# Editing a minibinder against a phage tail tube protein

The target was a phage tail tube protein from Xanthobacter autotrophicus, or possibly one domain of it. The site was a face of strands and loops, with acidic residues toward one end and a short helical stretch at the other.

Target sequence: MAKPTTFRGTSLLIKLGDGATPTEAFDFPCGLTTNGLNRSGETNDVTVPDCDDPDAPAWTEREVSTMSWEASGSGILAAESVEVWDDWFSSGIAKNVQVDVGSVGTGRRYTGRALLTSYNITGERGQKVTVEVTISGDGELVAADLT

Starting design, a 67-residue minibinder: SELKKTKIRYKNFKKTYKKYKKKYKKAKKKGKNGKKQVKFYKKILKILENRIKFLEFEIIRLIKAHS

Here is the predicted structure of the unmutated complex.
């Protein structure tokens, strides 16, 4: 069995859209060092007849219905990121989010809309302020090759 | 003004709550097949509800401060 290709931890990035039109820019929030993406979906089977051979048995095509997804991040709260997190958390509206896994040529980009549902800041005397965020998405999470 | 900004935030959270409430109801109709979705949306709805309650109190406070 050939050795599998793996991704480094720094190869999973959460990027936040700025909401600009017509072209939206996406930037990663500085300071997040541990990130995750969790997806949940259901599939529906549909039966499609073979139009070229009507005597062939019908075959089933699997369709994935849009479900929930969640991204998480933790790390050091960077001063330049505070306003982005605060504004998003208080806004009550979704942002476009990109989650990149891997590098250009071998990686994937997942794009969807999400709310910031948890924004936890923890400080201890003598330590840097840490941050933990939970980004709760709903609806389509579109996957594409990272180019 | 602070009151105007707070009312906008309130409207946004109410709209978002309504959206997720619809999705929650759809997931409940799926029974066992929607169990994970029900749990997911219930968590989000609770968060949104708490934010809406906070903003309702803030709006009342800001109105009194300007009266």
């Amino acid at each position: 069995m050939a050795k599998p290709t793996t991704f480094r931890g720094t190869s999973l990035l959460i990027k936040l859209g700025d909401g600009a039109t017509p072209t939206e820019a996406f930037d990663f929030p500085c300071g997040l060092t541990t990130n995750g993406l969790n997806r949940s979906g259901e599939t529906n089977d549909v039966t499609v007849p073979d139009c070229d051979d009507p005597d062939a048995p019908a075959w089933t095509e699997r369709e994935v219905s849009t479900m929930s997804w969640e991204a998480s991040g933790s790390g050091i709260l960077a001063a330049e990121s505070v306003e982005v997190w605060d504004d998003w958390f208080s806004s009550g509206i979704a942002k476009n989010v990109q989650v990149d896994v891997g590098s250009v040529g071998t990686g994937r980009r997942y794009t969807g809309r999400a709310l910031l549902t948890s924004y936890n800041i923890t400080g201890e005397r003598g330590q840097k302020v840490t941050v933990e965020v939970t980004i709760s998405g709903d609806g389509e999470l579109v996957a594409a090759d990272l180019t | 003004s602070e009151l105007k900004k707070t009312k906008i935030r309130y409207k946004n959270f109410k709209k978002t709550y309504k959206k997720y409430k619809k999705k929650y109801k759809k997931a409940k109709k799926k029974g066992k097949n929607g169990k994970k979705q029900v749990k997911f949306y219930k968590k989000i709805l609770k968060i949104l509800e708490n934010r809406i309650k906070f903003l309702e109190f803030e709006i009342i406070r800001l109105i009194k401060a300007h009266s």

Binder helix 1 ran from the target's S90–I93 stretch past L115 to D138 and E42. Helix 2 lay over the target's strands, at S68, E70, T117 and S136. Every structure and binding effect here was computed, and none was measured in a lab. Each trial edited the working design, meaning the best one up to that point.

## Helix 1 and the target's S90–I93 and E42

Applied to the starting design in trial 1, F13L was predicted to be very detrimental to binding. The binder's F13 had rested against the target's S90, S91 and G92, and with leucine the complex could not be modelled reliably. Small residues leave backbone exposed, and a flat ring probably covered that surface better than a branched side chain could.

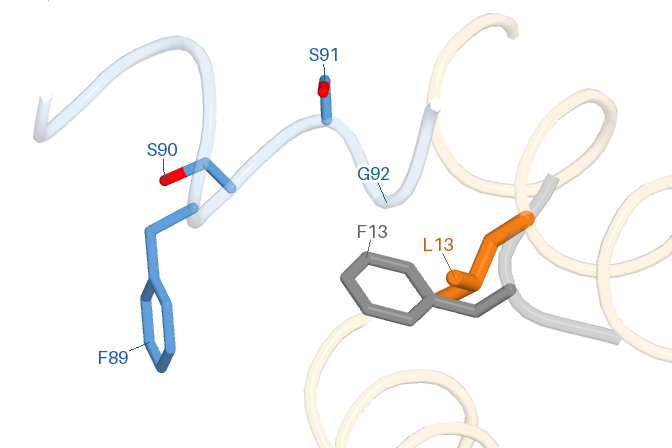
F13L beside target F89, S90, S91 and G92, with the old side chain gray, the new one orange and target residues blue. These views use one predicted model apiece and draw its polar contacts as dashes; the discussion ignores those that don't recur across predictions.

In trial 2, K30Y+G34M was strongly unfavorable for predicted binding. The binder's K30 had formed a salt bridge with the target's E42, which G34, on helix 2, only grazed. The variant had no dependable placement. Tyrosine gave up the charge pairing and methionine added bulk where there had been none, so either could have been responsible.

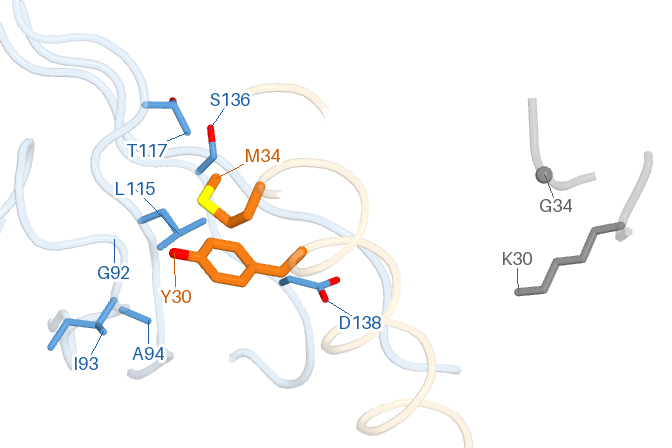
K30Y+G34M overlaid on the earlier pose, with target G92, I93, L115, T117, S136 and D138.

Predicted affinity for trial 3's R9Y variant stayed about the same. On helix 1, R9 had only brushed the target's S90 and S91, whereas tyrosine settled against both. Elsewhere, binder Q37 gained a hydrogen bond to the target's T66 backbone and binder F40 reached target D138. However, binder Y20 left D138 and the salt bridge from K30 to target E42 broke. The gains and losses may have cancelled, and the edit was not kept.

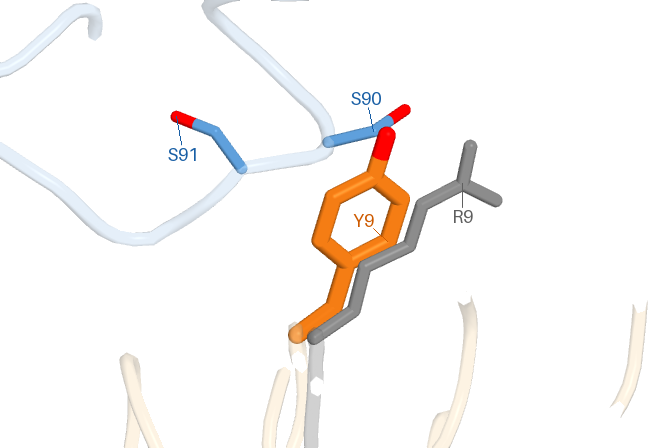
R9Y with target S90 and S91.

Following N12V in trial 4, the target was expected to be bound far worse than by the working design. The binder's N12 had hydrogen-bonded to the target's S91 backbone while lying against G92 and I93. Valine cannot make that side-chain bond and is also a mediocre helix former. Either might explain why no convincing complex emerged.

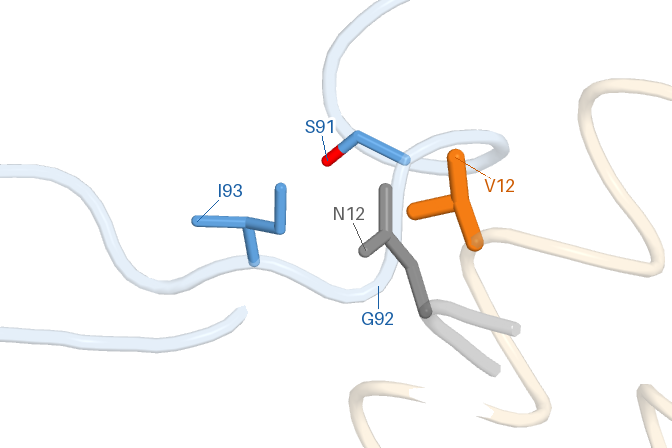
N12V with target S91, G92 and I93.

## The target's strands and D138 loop

Trial 5 was F40L+K43R, which badly hurt predicted binding. On helix 2, F40 had covered the target's S68 and S136, and K43 had paired with target E70. The variant could not be placed with any certainty. Arginine preserved the charge, which made the lost ring the likelier culprit, although the edits were not separated here.

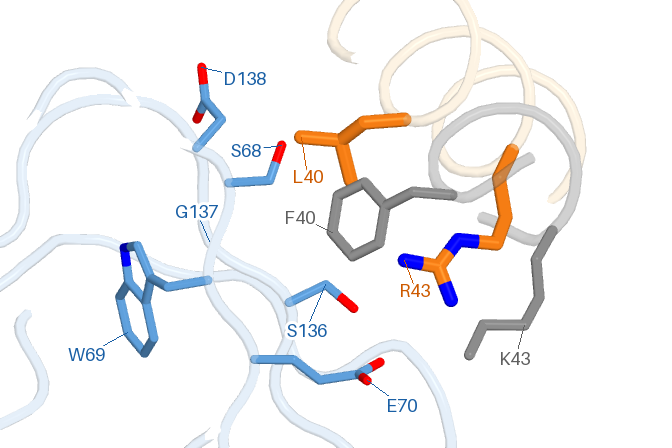
F40L+K43R with target S68, W69, E70 and S136.

For F13L+K23R in trial 6, the computed verdict was a severely impaired binder. On helix 1, K23 had formed a salt bridge with the target's D138, something arginine can also do. The model gave no trustworthy arrangement, but removing F13's ring from target S90–G92 had already had that effect alone. The trial therefore said little about K23R.

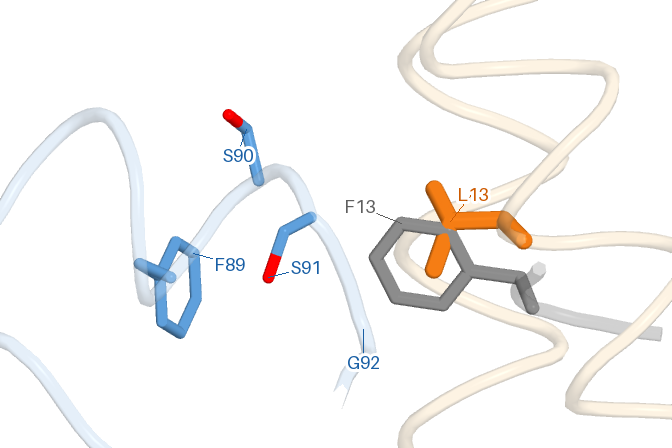
F13L with target F89, S90, S91 and G92.

Applied alone in trial 7, F40I was predicted to be detrimental to binding, and the binder's position became uncertain. Isoleucine was still hydrophobic, so that property was apparently not enough. Branched close to the backbone, it probably could not spread over the target's S68 and S136 as phenylalanine had.

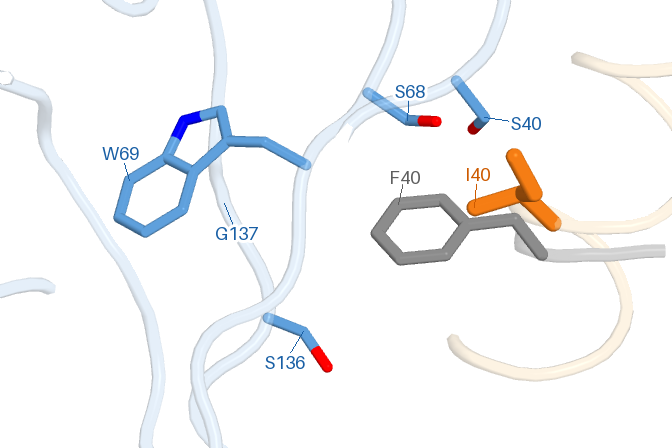
F40I with target S68, W69, S136 and G137.

Trial 8's Q37W+Y41K was unfavorable for predicted binding. On helix 2, Q37 had skimmed the target's E42, T66 and M67, while Y41 leaned on target D138. No reliable complex came out. Lysine might have seemed a natural partner for the aspartate, but it cost a ring, and tryptophan may have crowded the edge of the site. The working design remained the starting sequence.

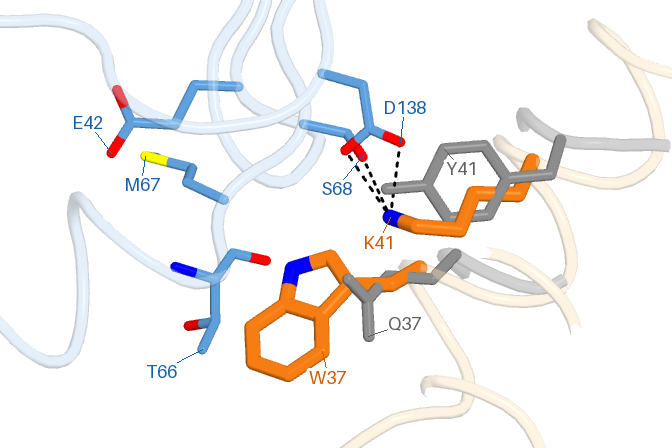
Q37W+Y41K with target E42, T66, M67, S68 and D138.

Predicted affinity for trial 9's K23R+Y41F variant went up. The binder's R23 kept the salt bridge to target D138, while F41 left D138 and lightly touched target M67. In addition, binder R9 moved against target S90, and binder Y20 gained a hydrogen bond to the target's G137 backbone. Arginine's broad charged group may have suited the carboxylate, or losing the hydroxyl may have let the helices settle. Neither edit could take sole credit, and both entered the working design.

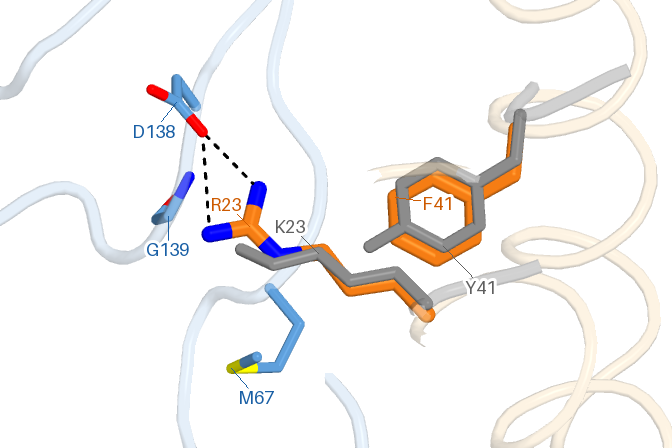
K23R+Y41F with target M67, D138 and G139.

## Side chains along both helices

Following F13L+Q37N in trial 10, the target was expected to be bound much worse than by the new working design. In that design, binder Q37 lay against the target's E42 and hydrogen-bonded to target S68, a reach that the shorter asparagine might lack. The variant found no credible pose, though losing F13's cover of target S90–G92 could have accounted for that by itself.

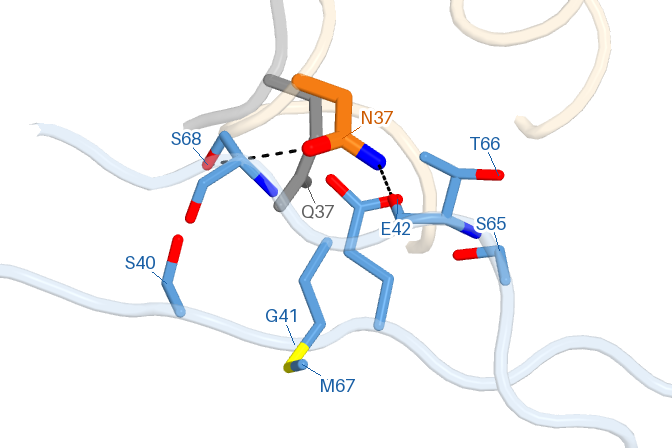
Q37N with target E42, T66, M67 and S68.

Trial 11 brought Y20W+I47T, which hurt predicted binding. On helix 1, W20 retained contact with the target's L115 and D138 and pressed against G137, exchanging tyrosine's hydrogen bond to the G137 backbone for one to D138. On helix 2, T47 hardly reached target T117, where isoleucine had sat snugly. That lost nonpolar contact was a plausible cause, though the larger ring could also have contributed.

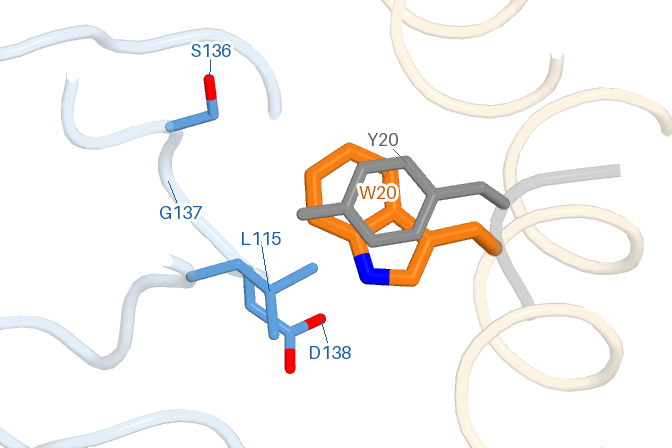
Y20W with target L115, S136, G137 and D138.

On Q37Y+I44N in trial 12, the modelled verdict was a greatly impaired binder, with no well-defined placement. The binder's I44 had nestled against the target's T117 and S136, and asparagine put a polar amide into that contact. Tyrosine meanwhile replaced the glutamine that bonded to target S68. Either change could have unseated helix 2.

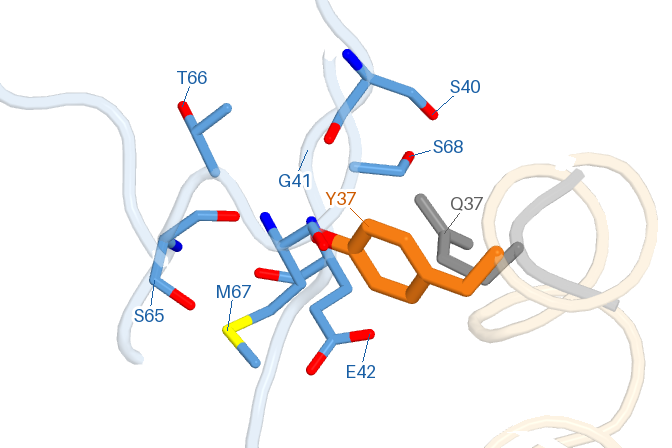
Q37Y overlaid on the earlier pose, with target E42, T66, M67 and S68.

Applied to the working design in trial 13, F40T was predicted to be highly detrimental to binding. The ring over the target's S68 and S136 was gone, and the complex was again uncertain. Threonine's hydroxyl could in principle have paired with a serine, but together with the leucine and isoleucine variants, this result suggested a need for broad, flat coverage.

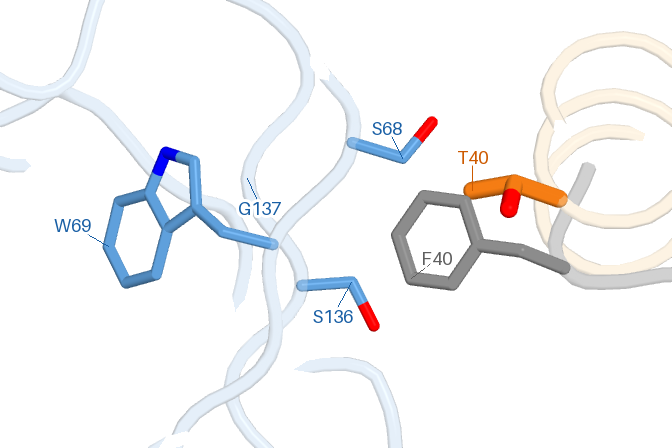
F40T with target S68, W69, S136 and G137.

In trial 14, Q37N+R51E was very unfavorable for predicted binding and yielded no dependable complex. The binder's R51, further along helix 2, had lain against the target's F89. Glutamate was shorter and brought negative charge toward an already acidic target. Asparagine also put Q37's bond to target S68 at risk, so the blame could not be divided.

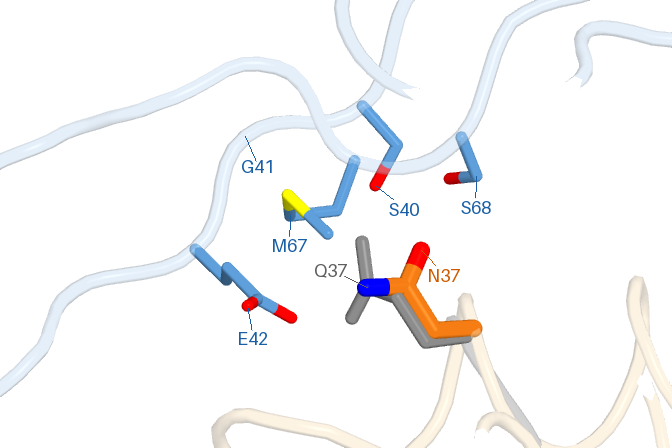
Q37N overlaid on the earlier pose, with target E42, M67 and S68.

## Contacts at the target's L115, D138 and F89–S91

Predicted affinity for trial 15's Y20F variant rose. The binder's ring stayed against the target's L115 and D138, while the hydrogen bond to the G137 backbone disappeared with the hydroxyl. The contacts alone did not explain the gain. Perhaps that bond had not repaid the cost of pulling the hydroxyl out of water. Y20F joined the working design.

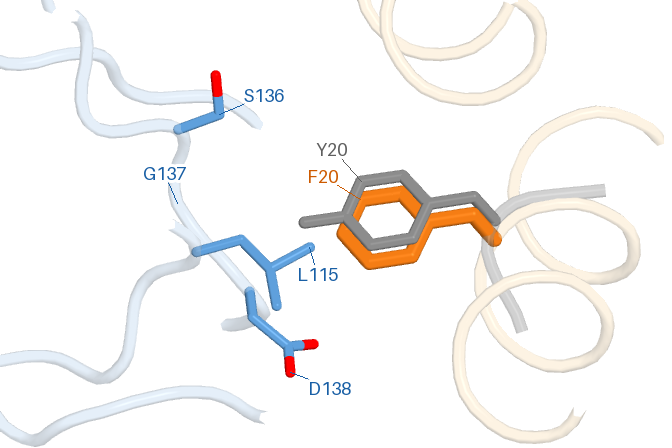
Y20F with target L115, S136, G137 and D138.

Following R9Y+K19R in trial 16, the target was expected to be bound better than by the working design. The binder's Y9 covered target S90 and S91, where arginine had contacted only S90. On the same helix, R19 maintained the salt bridge K19 had made with target D138, while binder I44 lost contact with target S136. Since R9Y alone had been neutral on the starting design, the benefit could have come from K19R, the combination or the changed background. Both edits were carried forward.

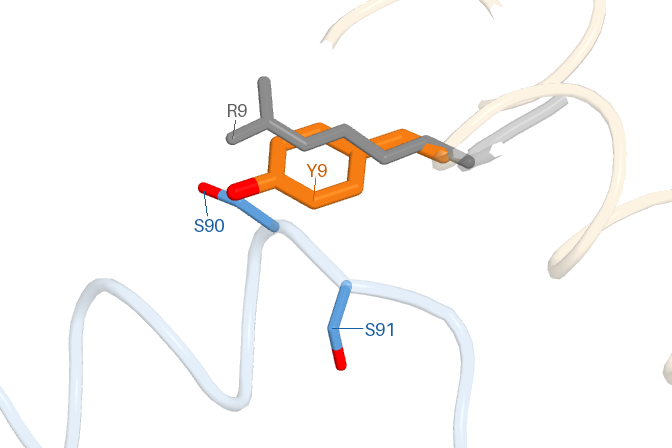
R9Y with target S90 and S91.

Trial 17 was F13W+R51K, which left predicted binding essentially unchanged. The binder's W13 still covered target S90–G92 and added a hydrogen bond to the S90 backbone. Its K51 stayed against target F89 and bonded to that residue's backbone, and binder I44 regained target S136. The extra bonds brought no net benefit, but the result fitted a preference for an aromatic ring at binder position 13. The pair was not adopted.

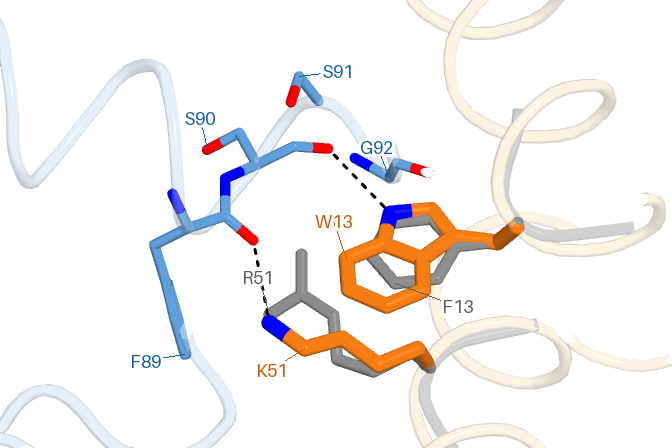
F13W+R51K with target F89, S90, S91 and G92.

For Y9P+I47H in trial 18, the computed verdict was a roughly equivalent binder. The binder's P9 touched target S91 but lost S90. Its H47 kept contact with target T117, bonded to that residue's backbone and reached target F89, while binder I44 returned to target S136. Gains on helix 2 may have offset the smaller, helix-straining proline. The working design stayed as it was.

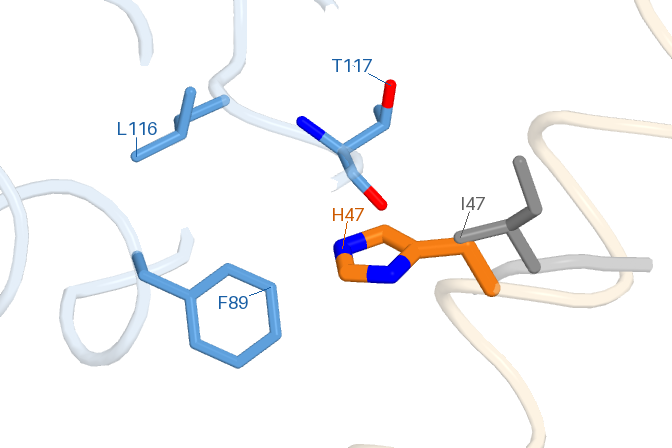
I47H with target F89, L116 and T117.

## The whole interface

The best design was the one from trial 16, carrying R9Y+K19R+Y20F+K23R+Y41F. It was predicted to bind far better than the start, with a confidently modelled interface.

Final sequence: SELKKTKIYYKNFKKTYKRFKKRYKKAKKKGKNGKKQVKFFKKILKILENRIKFLEFEIIRLIKAHS

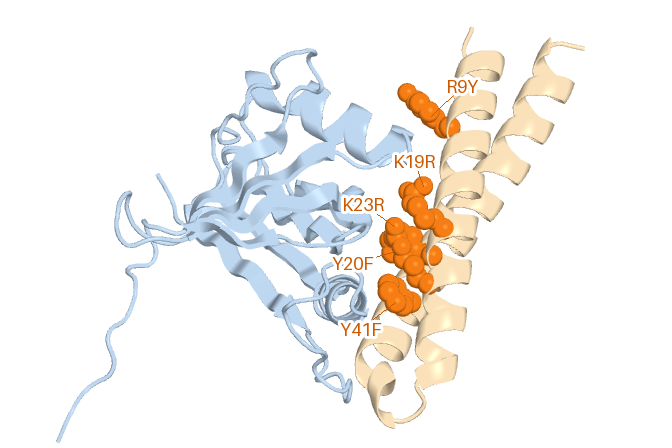
The final complex, with the target pale blue, the binder pale orange and side chains that differ from the start as orange spheres.

The predictions favored aromatic rings over this target's small surface residues. The clearest cases were binder F13 on target S90–G92, where tryptophan was tolerated in a paired edit, and binder F40, which ended on target S68 and W69. They also favored N12 for its bond to the target's S91 backbone, and phenylalanine over tyrosine at binder position 20, against target L115. Binder T16, never edited, bonded to the target's G92 backbone.

The preferred design met the target's acids with positive charge: binder R19 and R23 at D138, K30 at E42 and K43 at E70. It also placed binder F41 on target M67, I47 on T117 and R51 on F89, with Y9 on S90 and S91. Support for these choices came mostly from paired edits and was less certain.

The predictions argued most directly against leucine at binder position 13, valine at 12, and isoleucine or threonine at 40. More tentatively, they discouraged removing the charge at 30, reversing it at 51, replacing Q37, or putting small polar residues at 44 and 47. Keeping the rings and charge pairs appeared to matter more than adding hydrogen bonds.